# Redesigning a minibinder for a DUF523 protein

The target was a DUF523 domain-containing protein from Bacillota.

Target sequence: MILVSACLLGDNCKYNGGNNYTKEIARLKRDIVLPVCPEELGGLLTPRLPAQFDRADGEALLDGRCKVWDAKGNDVTQNFLSGAAKALAMAQRRGVHTAILKERSPSCGVSSVYITERGTAPVVGMGVTAALLKKNGIKVLSDEKLHQWLPLIERDL

Starting binder sequence: QRLSASEYKRRLDDIARRMAAYPQVREDAEELREIVRAIPDDAGPEPLRRAFGILIHIARELQDAGLDPELVAEANALWAHFKRQN

The two are predicted to dock like this:
Amino acid sequence: MILVSACLLGDNCKYNGGNNYTKEIARLKRDIVLPVCPEELGGLLTPRLPAQFDRADGEALLDGRCKVWDAKGNDVTQNFLSGAAKALAMAQRRGVHTAILKERSPSCGVSSVYITERGTAPVVGMGVTAALLKKNGIKVLSDEKLHQWLPLIERDL
Amino acid sequence: QRLSASEYKRRLDDIARRMAAYPQVREDAEELREIVRAIPDDAGPEPLRRAFGILIHIARELQDAGLDPELVAEANALWAHFKRQN
Repeated sequence: MILVSACLLGDNCKYNGGNNYTKEIARLKRDIVLPVCPEELGGLLTPRLPAQFDRADGEALLDGRCKVWDAKGNDVTQNFLSGAAKALAMAQRRGVHTAILKERSPSCGVSSVYITERGTAPVVGMGVTAALLKKNGIKVLSDEKLHQWLPLIERDL
Repeated sequence: QRLSASEYKRRLDDIARRMAAYPQVREDAEELREIVRAIPDDAGPEPLRRAFGILIHIARELQDAGLDPELVAEANALWAHFKRQN
């Protein structure tokens, strides 16, 4: 069972109601895929205002050292934390050991995220769901590195 | 150079209008234009900061699509100016 950011499978759960459909990921068999949108799990609507960290990343968010704000200035930190916790609970119930996550998402970023100060320049860091899954022994894979991990995943299926 | 709220609104609207030329972001860009139009000409910085948050998210979509790096750079430059002033 592999947890996958739902937008990569064509689910219209991006903040703007779009998706991030990725053909190679969507071809994984449905019975081994657990689609998750942590932001919707945390009670955010689709569509919704875009959100970002004020500083640092998802590891800092888990530690209470930063916040996530939407574009109207609402503090959506608890929605992001709740979504991460629910995603982990689903992963643990289904015996998930690997997650394929959308890079640069404030929930799912694997190696980079955005912060308010840096505009369109990402910083090194993790989304809050990615960080929580990793802390709990789940291997997190970036959608942007699929060429590196996809052959290994297919070998082990 | 220091800019008034109305000058920021005009520059935000101009960038959003040009972003709307790209189908990938057209609906978001048109929504941003409506948000900017609703900001009072004498507003403090908070409504503008919110509009910049949306602008930068749209700029990230263009950047990820490899579209119009000069417009992306303009969005970043205007945001940097706003931060220095406010």

All the structures and binding effects described here were predicted by computation, and none was measured in a lab.

## Design 1: N76H

The first substitution put histidine in place of Asn76, on the binder's fourth helix. The asparagine rested against the target's Thr120 and hydrogen-bonded to both its backbone and its side chain.

Against the target, the N76H variant was predicted to perform far worse than the starting design, which remained the current lead. It could not be placed reliably on the target. Histidine can form hydrogen bonds, but its ring may have been too bulky, or the wrong shape, to reproduce those of asparagine.

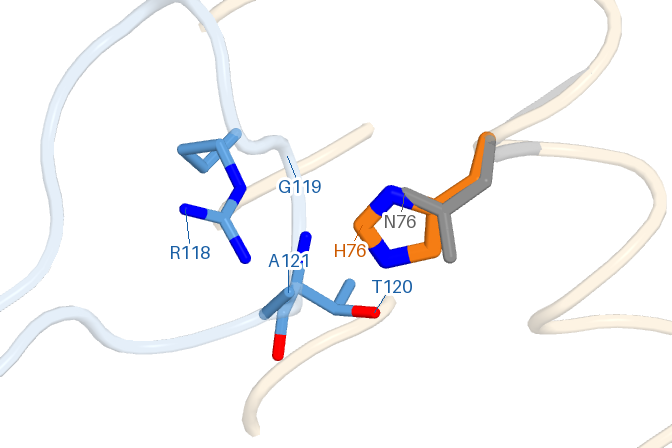
N76H laid onto the starting pose, with the old side chain in gray, the new one in orange and target residues Arg118 to Ala121 in blue. Only one of the repeated predictions is pictured each time, with dashes for its possible hydrogen bonds; the text goes by what most predictions agree on, which may be fewer bonds.

## Design 2: E31G

This design removed the side chain of the binder's Glu31, a helix 2 residue with no consistent target contact.

The binder bearing E31G was expected to stick about as well as the current lead, and the substitution was not kept. Glycine made no lasting contact either, so there was probably little to lose here in this pose.

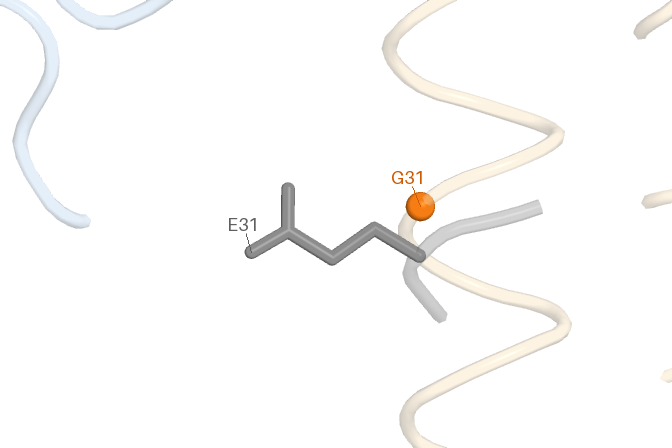
E31G on the binder, with no target residue near enough to be drawn.

## Design 3: N76D

Here the binder's Asn76, hydrogen-bonded to the target's Thr120, became aspartate, which has nearly the same shape but a negative charge.

Honestly, the N76D mutant looked like a wash in the prediction, and the current lead stayed. Aspartate sat against Thr120 and preserved the bonds to its backbone and side chain. Set beside histidine, this suggested that a compact, polar side chain mattered more than charge.

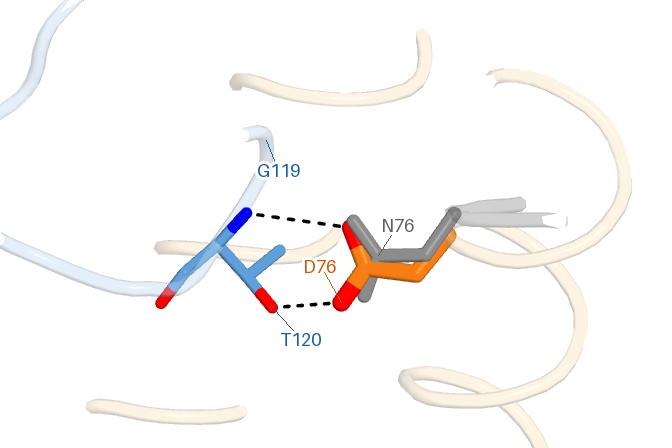
N76D beside target residues Gly119 and Thr120.

## Design 4: I54V/I56M/N76F

On binder helix 3, Ile54 became valine and Ile56 became methionine; they had touched the target's Ala71 and Gly119, respectively. Asn76, the partner of the target's Thr120, became phenylalanine.

Carrying I54V/I56M/N76F, the modelled complex appeared far less stable than the current lead, and the design was dropped. No dependable binding arrangement emerged. Phenylalanine was a natural suspect, since its large side chain cannot hydrogen-bond as asparagine did, but the other substitutions may have contributed.

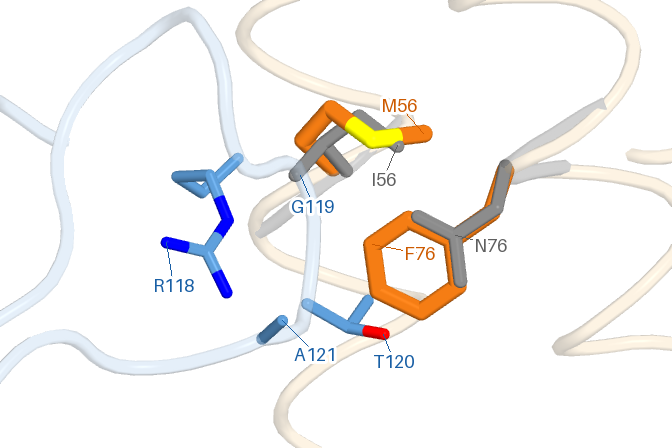
N76F and I56M laid onto the current lead's pose, with target residues Arg118 to Ala121.

## Design 5: I35R

The binder was changed by I35R, which put arginine at a helix 2 position where isoleucine had no regular contact with the target. What followed for predicted binding was enhancement, and this design became the current lead.

Arg35 hydrogen-bonded to the backbone of Lys72, in a target loop. The binder's Glu31 and Ile54 also settled against that lysine, and its Ile56 met the target's Thr116, while its His57 left the target's Pro50. Arginine's length and polar tip probably let it reach a backbone group that isoleucine could not use.

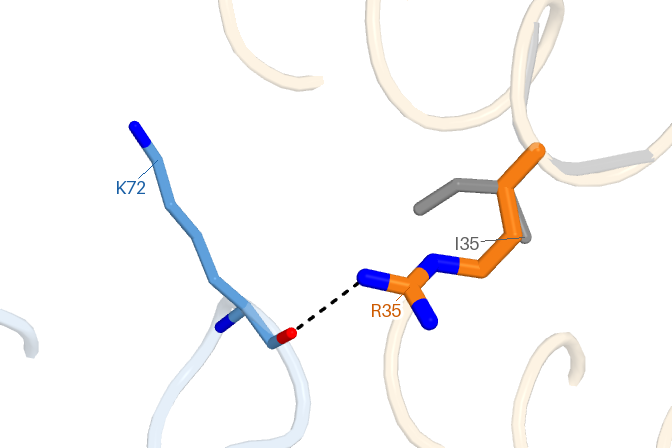
I35R and the target's Lys72, with the previous binder laid onto the new pose.

## Design 6: N76H

Histidine again replaced the binder's Asn76, this time with Arg35 present. The asparagine had still been hydrogen-bonded to the target's Thr120.

Against the target, this variant performed far worse than the current lead in the prediction and was discarded. Its position on the target was uncertain. The added grip from helix 2 apparently could not make up for a poor fit beside Thr120.

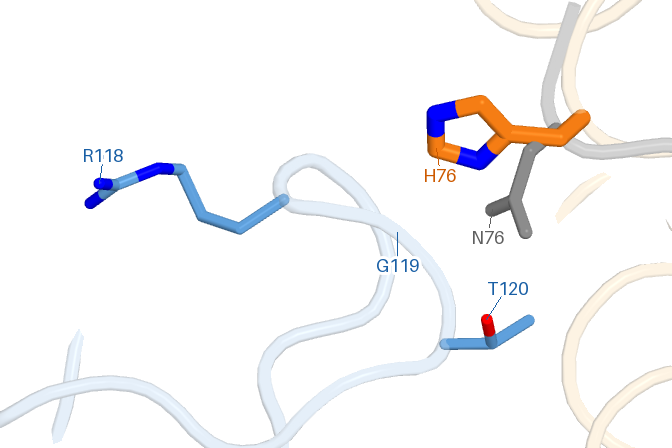
N76H near target residues Arg118, Gly119 and Thr120.

## Design 7: D64F

In the current lead, Asp64 on binder helix 3 only grazed the target's Tyr114. This design made it phenylalanine.

The binder bearing D64F was predicted to stick about as well as the current lead, so aspartate stayed. The new ring did lie against Tyr114, a reasonable pairing of aromatic side chains, but that contact brought no evident advantage.

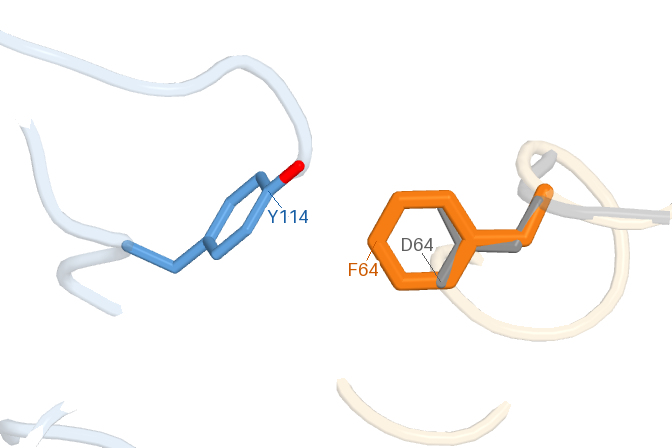
D64F next to the target's Tyr114.

## Design 8: L12I/R50H/K83L

These substitutions spanned three binder helices. Leu12 on helix 1 had no persistent target contact, Arg50 on helix 3 brushed the target's Trp69, and Lys83 on helix 4 lay against the target's Glu117 and hydrogen-bonded to its backbone.

The L12I/R50H/K83L mutant looked like an improvement in predicted binding and became the current lead, with I35R carried along. His50 nestled against the target's Ala71 and Lys72 and bonded to the Lys72 backbone. Leu83 only skimmed Glu117, and Ile12 stayed out of the interface.

The pose also shifted. The binder's Asp28 gained a hydrogen bond to the target's Asn16, and its His57 met the target's Tyr15 and Pro50, while its Glu31 and Arg35 let go of Lys72. The compact histidine may have suited that loop, but this design alone could not assign the credit.

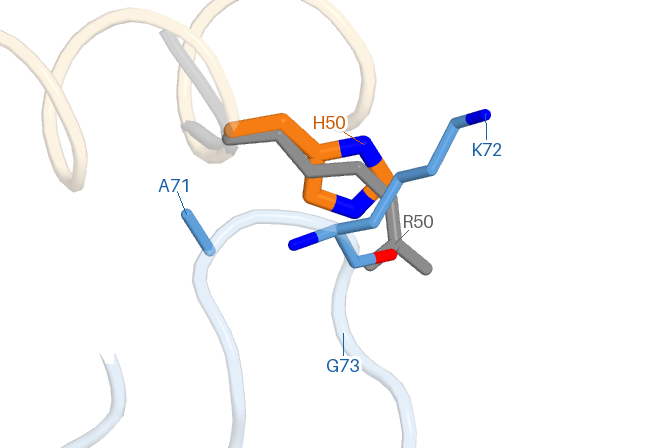
R50H with target residues Ala71, Lys72 and Gly73, the previous binder laid onto the new pose.

## Design 9: D28N/A59Q/D64K

The binder's Asp28, on helix 2 and bonded to the target's Asn16, became asparagine. On helix 3, Ala59, in faint contact with the target's Thr120, became glutamine, and Asp64, now in a salt bridge with the target's Arg104, became lysine.

Carrying D28N/A59Q/D64K, the computed complex appeared far less stable than the current lead, and none of the substitutions was kept. No trustworthy pose was found. Lysine may have repelled Arg104, or glutamine may have crowded Thr120, but their effects could not be separated.

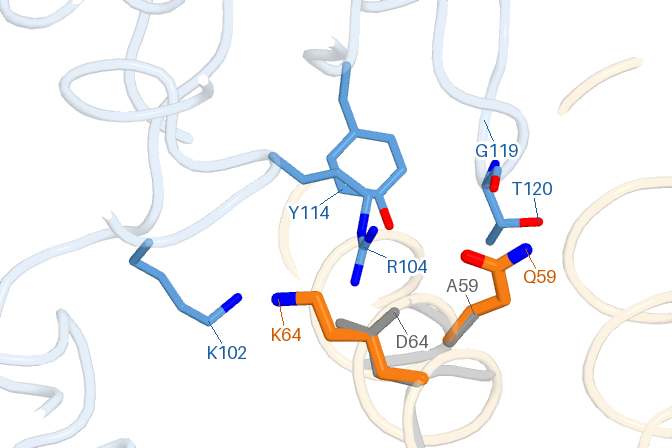
D64K and A59Q laid onto the current lead's pose, with target residues including Arg104, Tyr114 and Thr120.

## Design 10: N76P

The binder was changed by N76P, putting proline in place of the helix 4 asparagine that held the target's Thr120. What followed for predicted binding was severe impairment, and the current lead stood.

The variant had no convincing placement on the target. Proline's side chain cannot form hydrogen bonds and tends to distort helices, so it may have disturbed both the contact and its support.

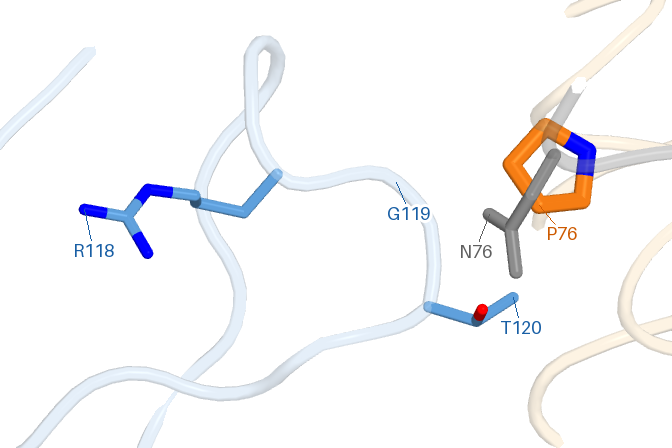
N76P near target residues Arg118, Gly119 and Thr120.

## Design 11: L83K

This design returned the binder's Leu83, lightly touching the target's Glu117, to the original lysine.

Against the target, the L83K variant was predicted to perform worse than the current lead, so leucine stayed. Lysine regained its hydrogen bond to the Glu117 backbone, but the binder's Trp79 lost its own to the backbone of the target's Thr116. That may have been a poor trade. The reversal also suggested that K83L had contributed to the gain in design 8.

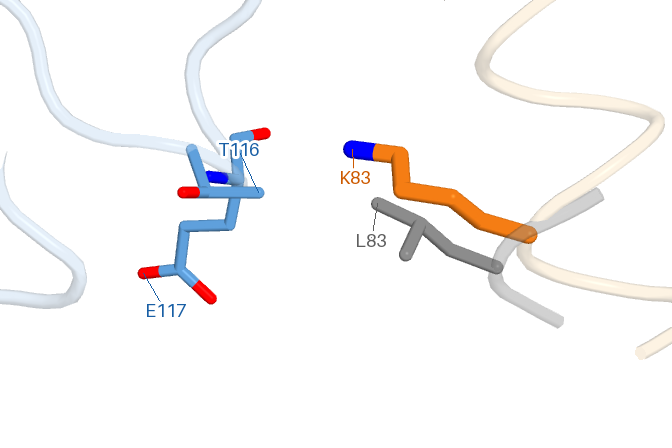
L83K with target residues Thr116 and Glu117.

## Design 12: L83V

The same binder leucine, at the edge of the target's Glu117, was next shortened to valine.

The binder bearing L83V was expected to stick less well than the current lead and was set aside. Valine made no sustained target contact, although the binder's Asp64 gained a hydrogen bond to the target's Tyr114. Being nonpolar was apparently not enough; leucine's longer reach or greater preference for helices may have given it the edge over valine.

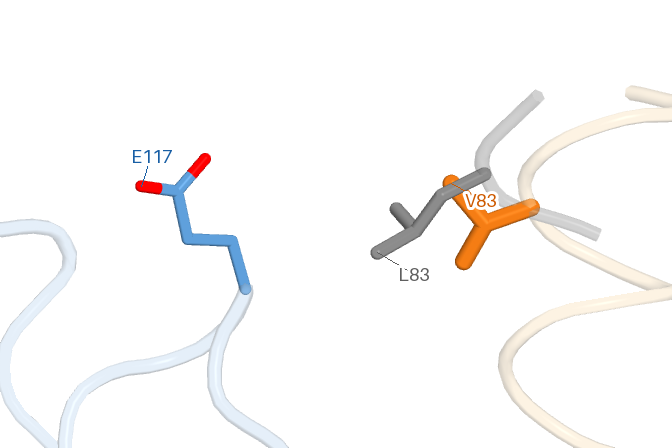
L83V and the target's Glu117.

## Design 13: R60A

Arg60, on binder helix 3, hydrogen-bonded to the target's Gln52 and Gly119 backbone and leaned on its Tyr114 and Thr120. This design trimmed it to alanine.

Honestly, the R60A mutant looked like a big step backward in the prediction, and arginine was retained. Alanine kept only the Tyr114 contact. It was presumably too short, and lacked the polar tip, to link the target strand carrying Gln52 with the loop carrying Thr120.

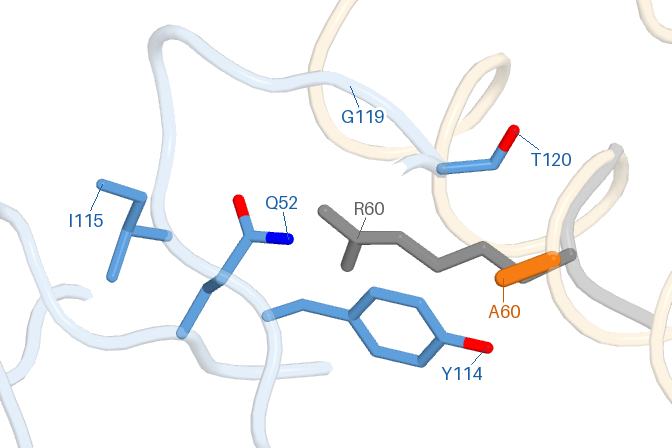
R60A among target residues Gln52, Tyr114, Ile115, Gly119 and Thr120.

## Design 14: I56V/R60K/E61K

All these substitutions fell on binder helix 3. Ile56, against the target's Gly119, became valine. Lysine replaced both Arg60, which spanned the target's Gln52 and Thr120, and Glu61, which formed a salt bridge with the target's Lys14.

Carrying I56V/R60K/E61K, the predicted complex appeared far less stable than the current lead, and the design went no further. Its binding geometry was unresolved. Lys60 may have failed to match arginine's hydrogen bonding, and Lys61 may have repelled the target's Lys14, but neither was tested alone.

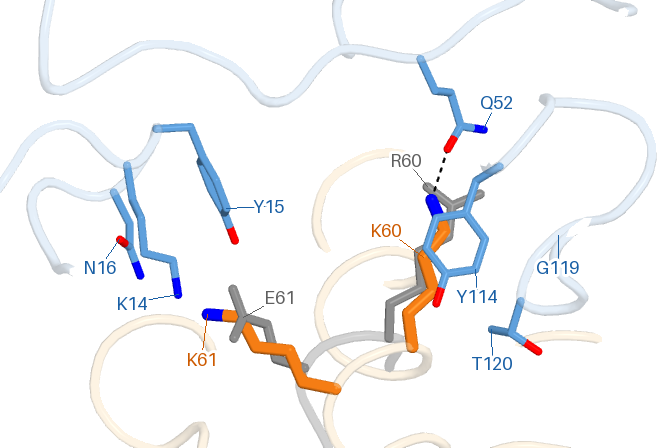
R60K and E61K with target residues including Lys14, Gln52, Tyr114 and Thr120.

## Design 15: D28R

The binder was changed by D28R, reversing the charge of the helix 2 aspartate that touched and hydrogen-bonded to the target's Asn16. What followed was a gain in predicted binding, making this the current lead.

The pose shifted, and Arg28 lay against the target's Lys72. The binder's Glu31 recovered a salt bridge to that lysine, and its Arg35 again bonded to the lysine's backbone. The binder's His50 gave up its packing against Lys72 and bonded to the target's Gly73 backbone, while its His57 left the target's Tyr15 and Pro50. Since arginine and lysine are both positive, the benefit probably came from packing and the wider rearrangement around this loop.

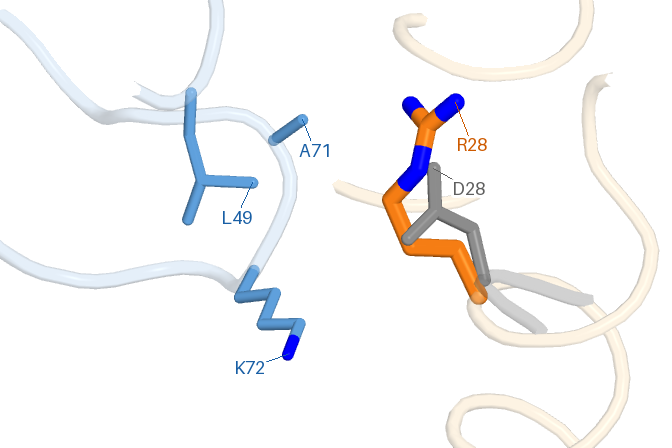
D28R with target residues Leu49, Ala71 and Lys72, the previous binder laid onto the new pose.

## The final design: L12I/D28R/I35R/R50H/K83L

Design 15 was the best overall. It was predicted to bind far better than the starting design, and its interface was modelled with confidence.

Final binder sequence: QRLSASEYKRRIDDIARRMAAYPQVRERAEELRERVRAIPDDAGPEPLRHAFGILIHIARELQDAGLDPELVAEANALWAHFLRQN

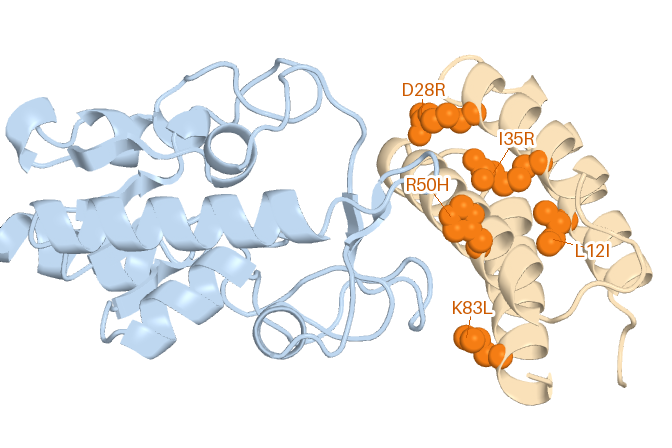
The whole final complex, with the target in pale blue, the binder in pale orange and side chains that differ from the start as orange spheres.

## What this target wants from a binder

The predictions favored a binder that gripped two target loops, often by their backbone. At the loop from Tyr114 to Thr120, binder position 76 called for a small hydrogen-bonding side chain, either asparagine or aspartate. Position 60 favored arginine, which also reached the target's Gln52, and position 83 favored leucine over lysine or valine. The binder's Ile56, Gln63 and Trp79 also held this loop, though none was changed on its own.

Around the target's Lys72, the predictions favored long arginine side chains at binder positions 28 and 35. The binder's Glu31, dispensable at the start, ended up supplying a salt bridge there. Its His50, Ile54 and His57 completed the patch, with their individual contributions untested.

The clearest things to avoid were histidine or proline at binder position 76 and alanine at 60. Combinations that put phenylalanine at 76, or lysine in place of Glu61 or Asp64, were also predicted to bind far worse, although no single substitution in them could be blamed.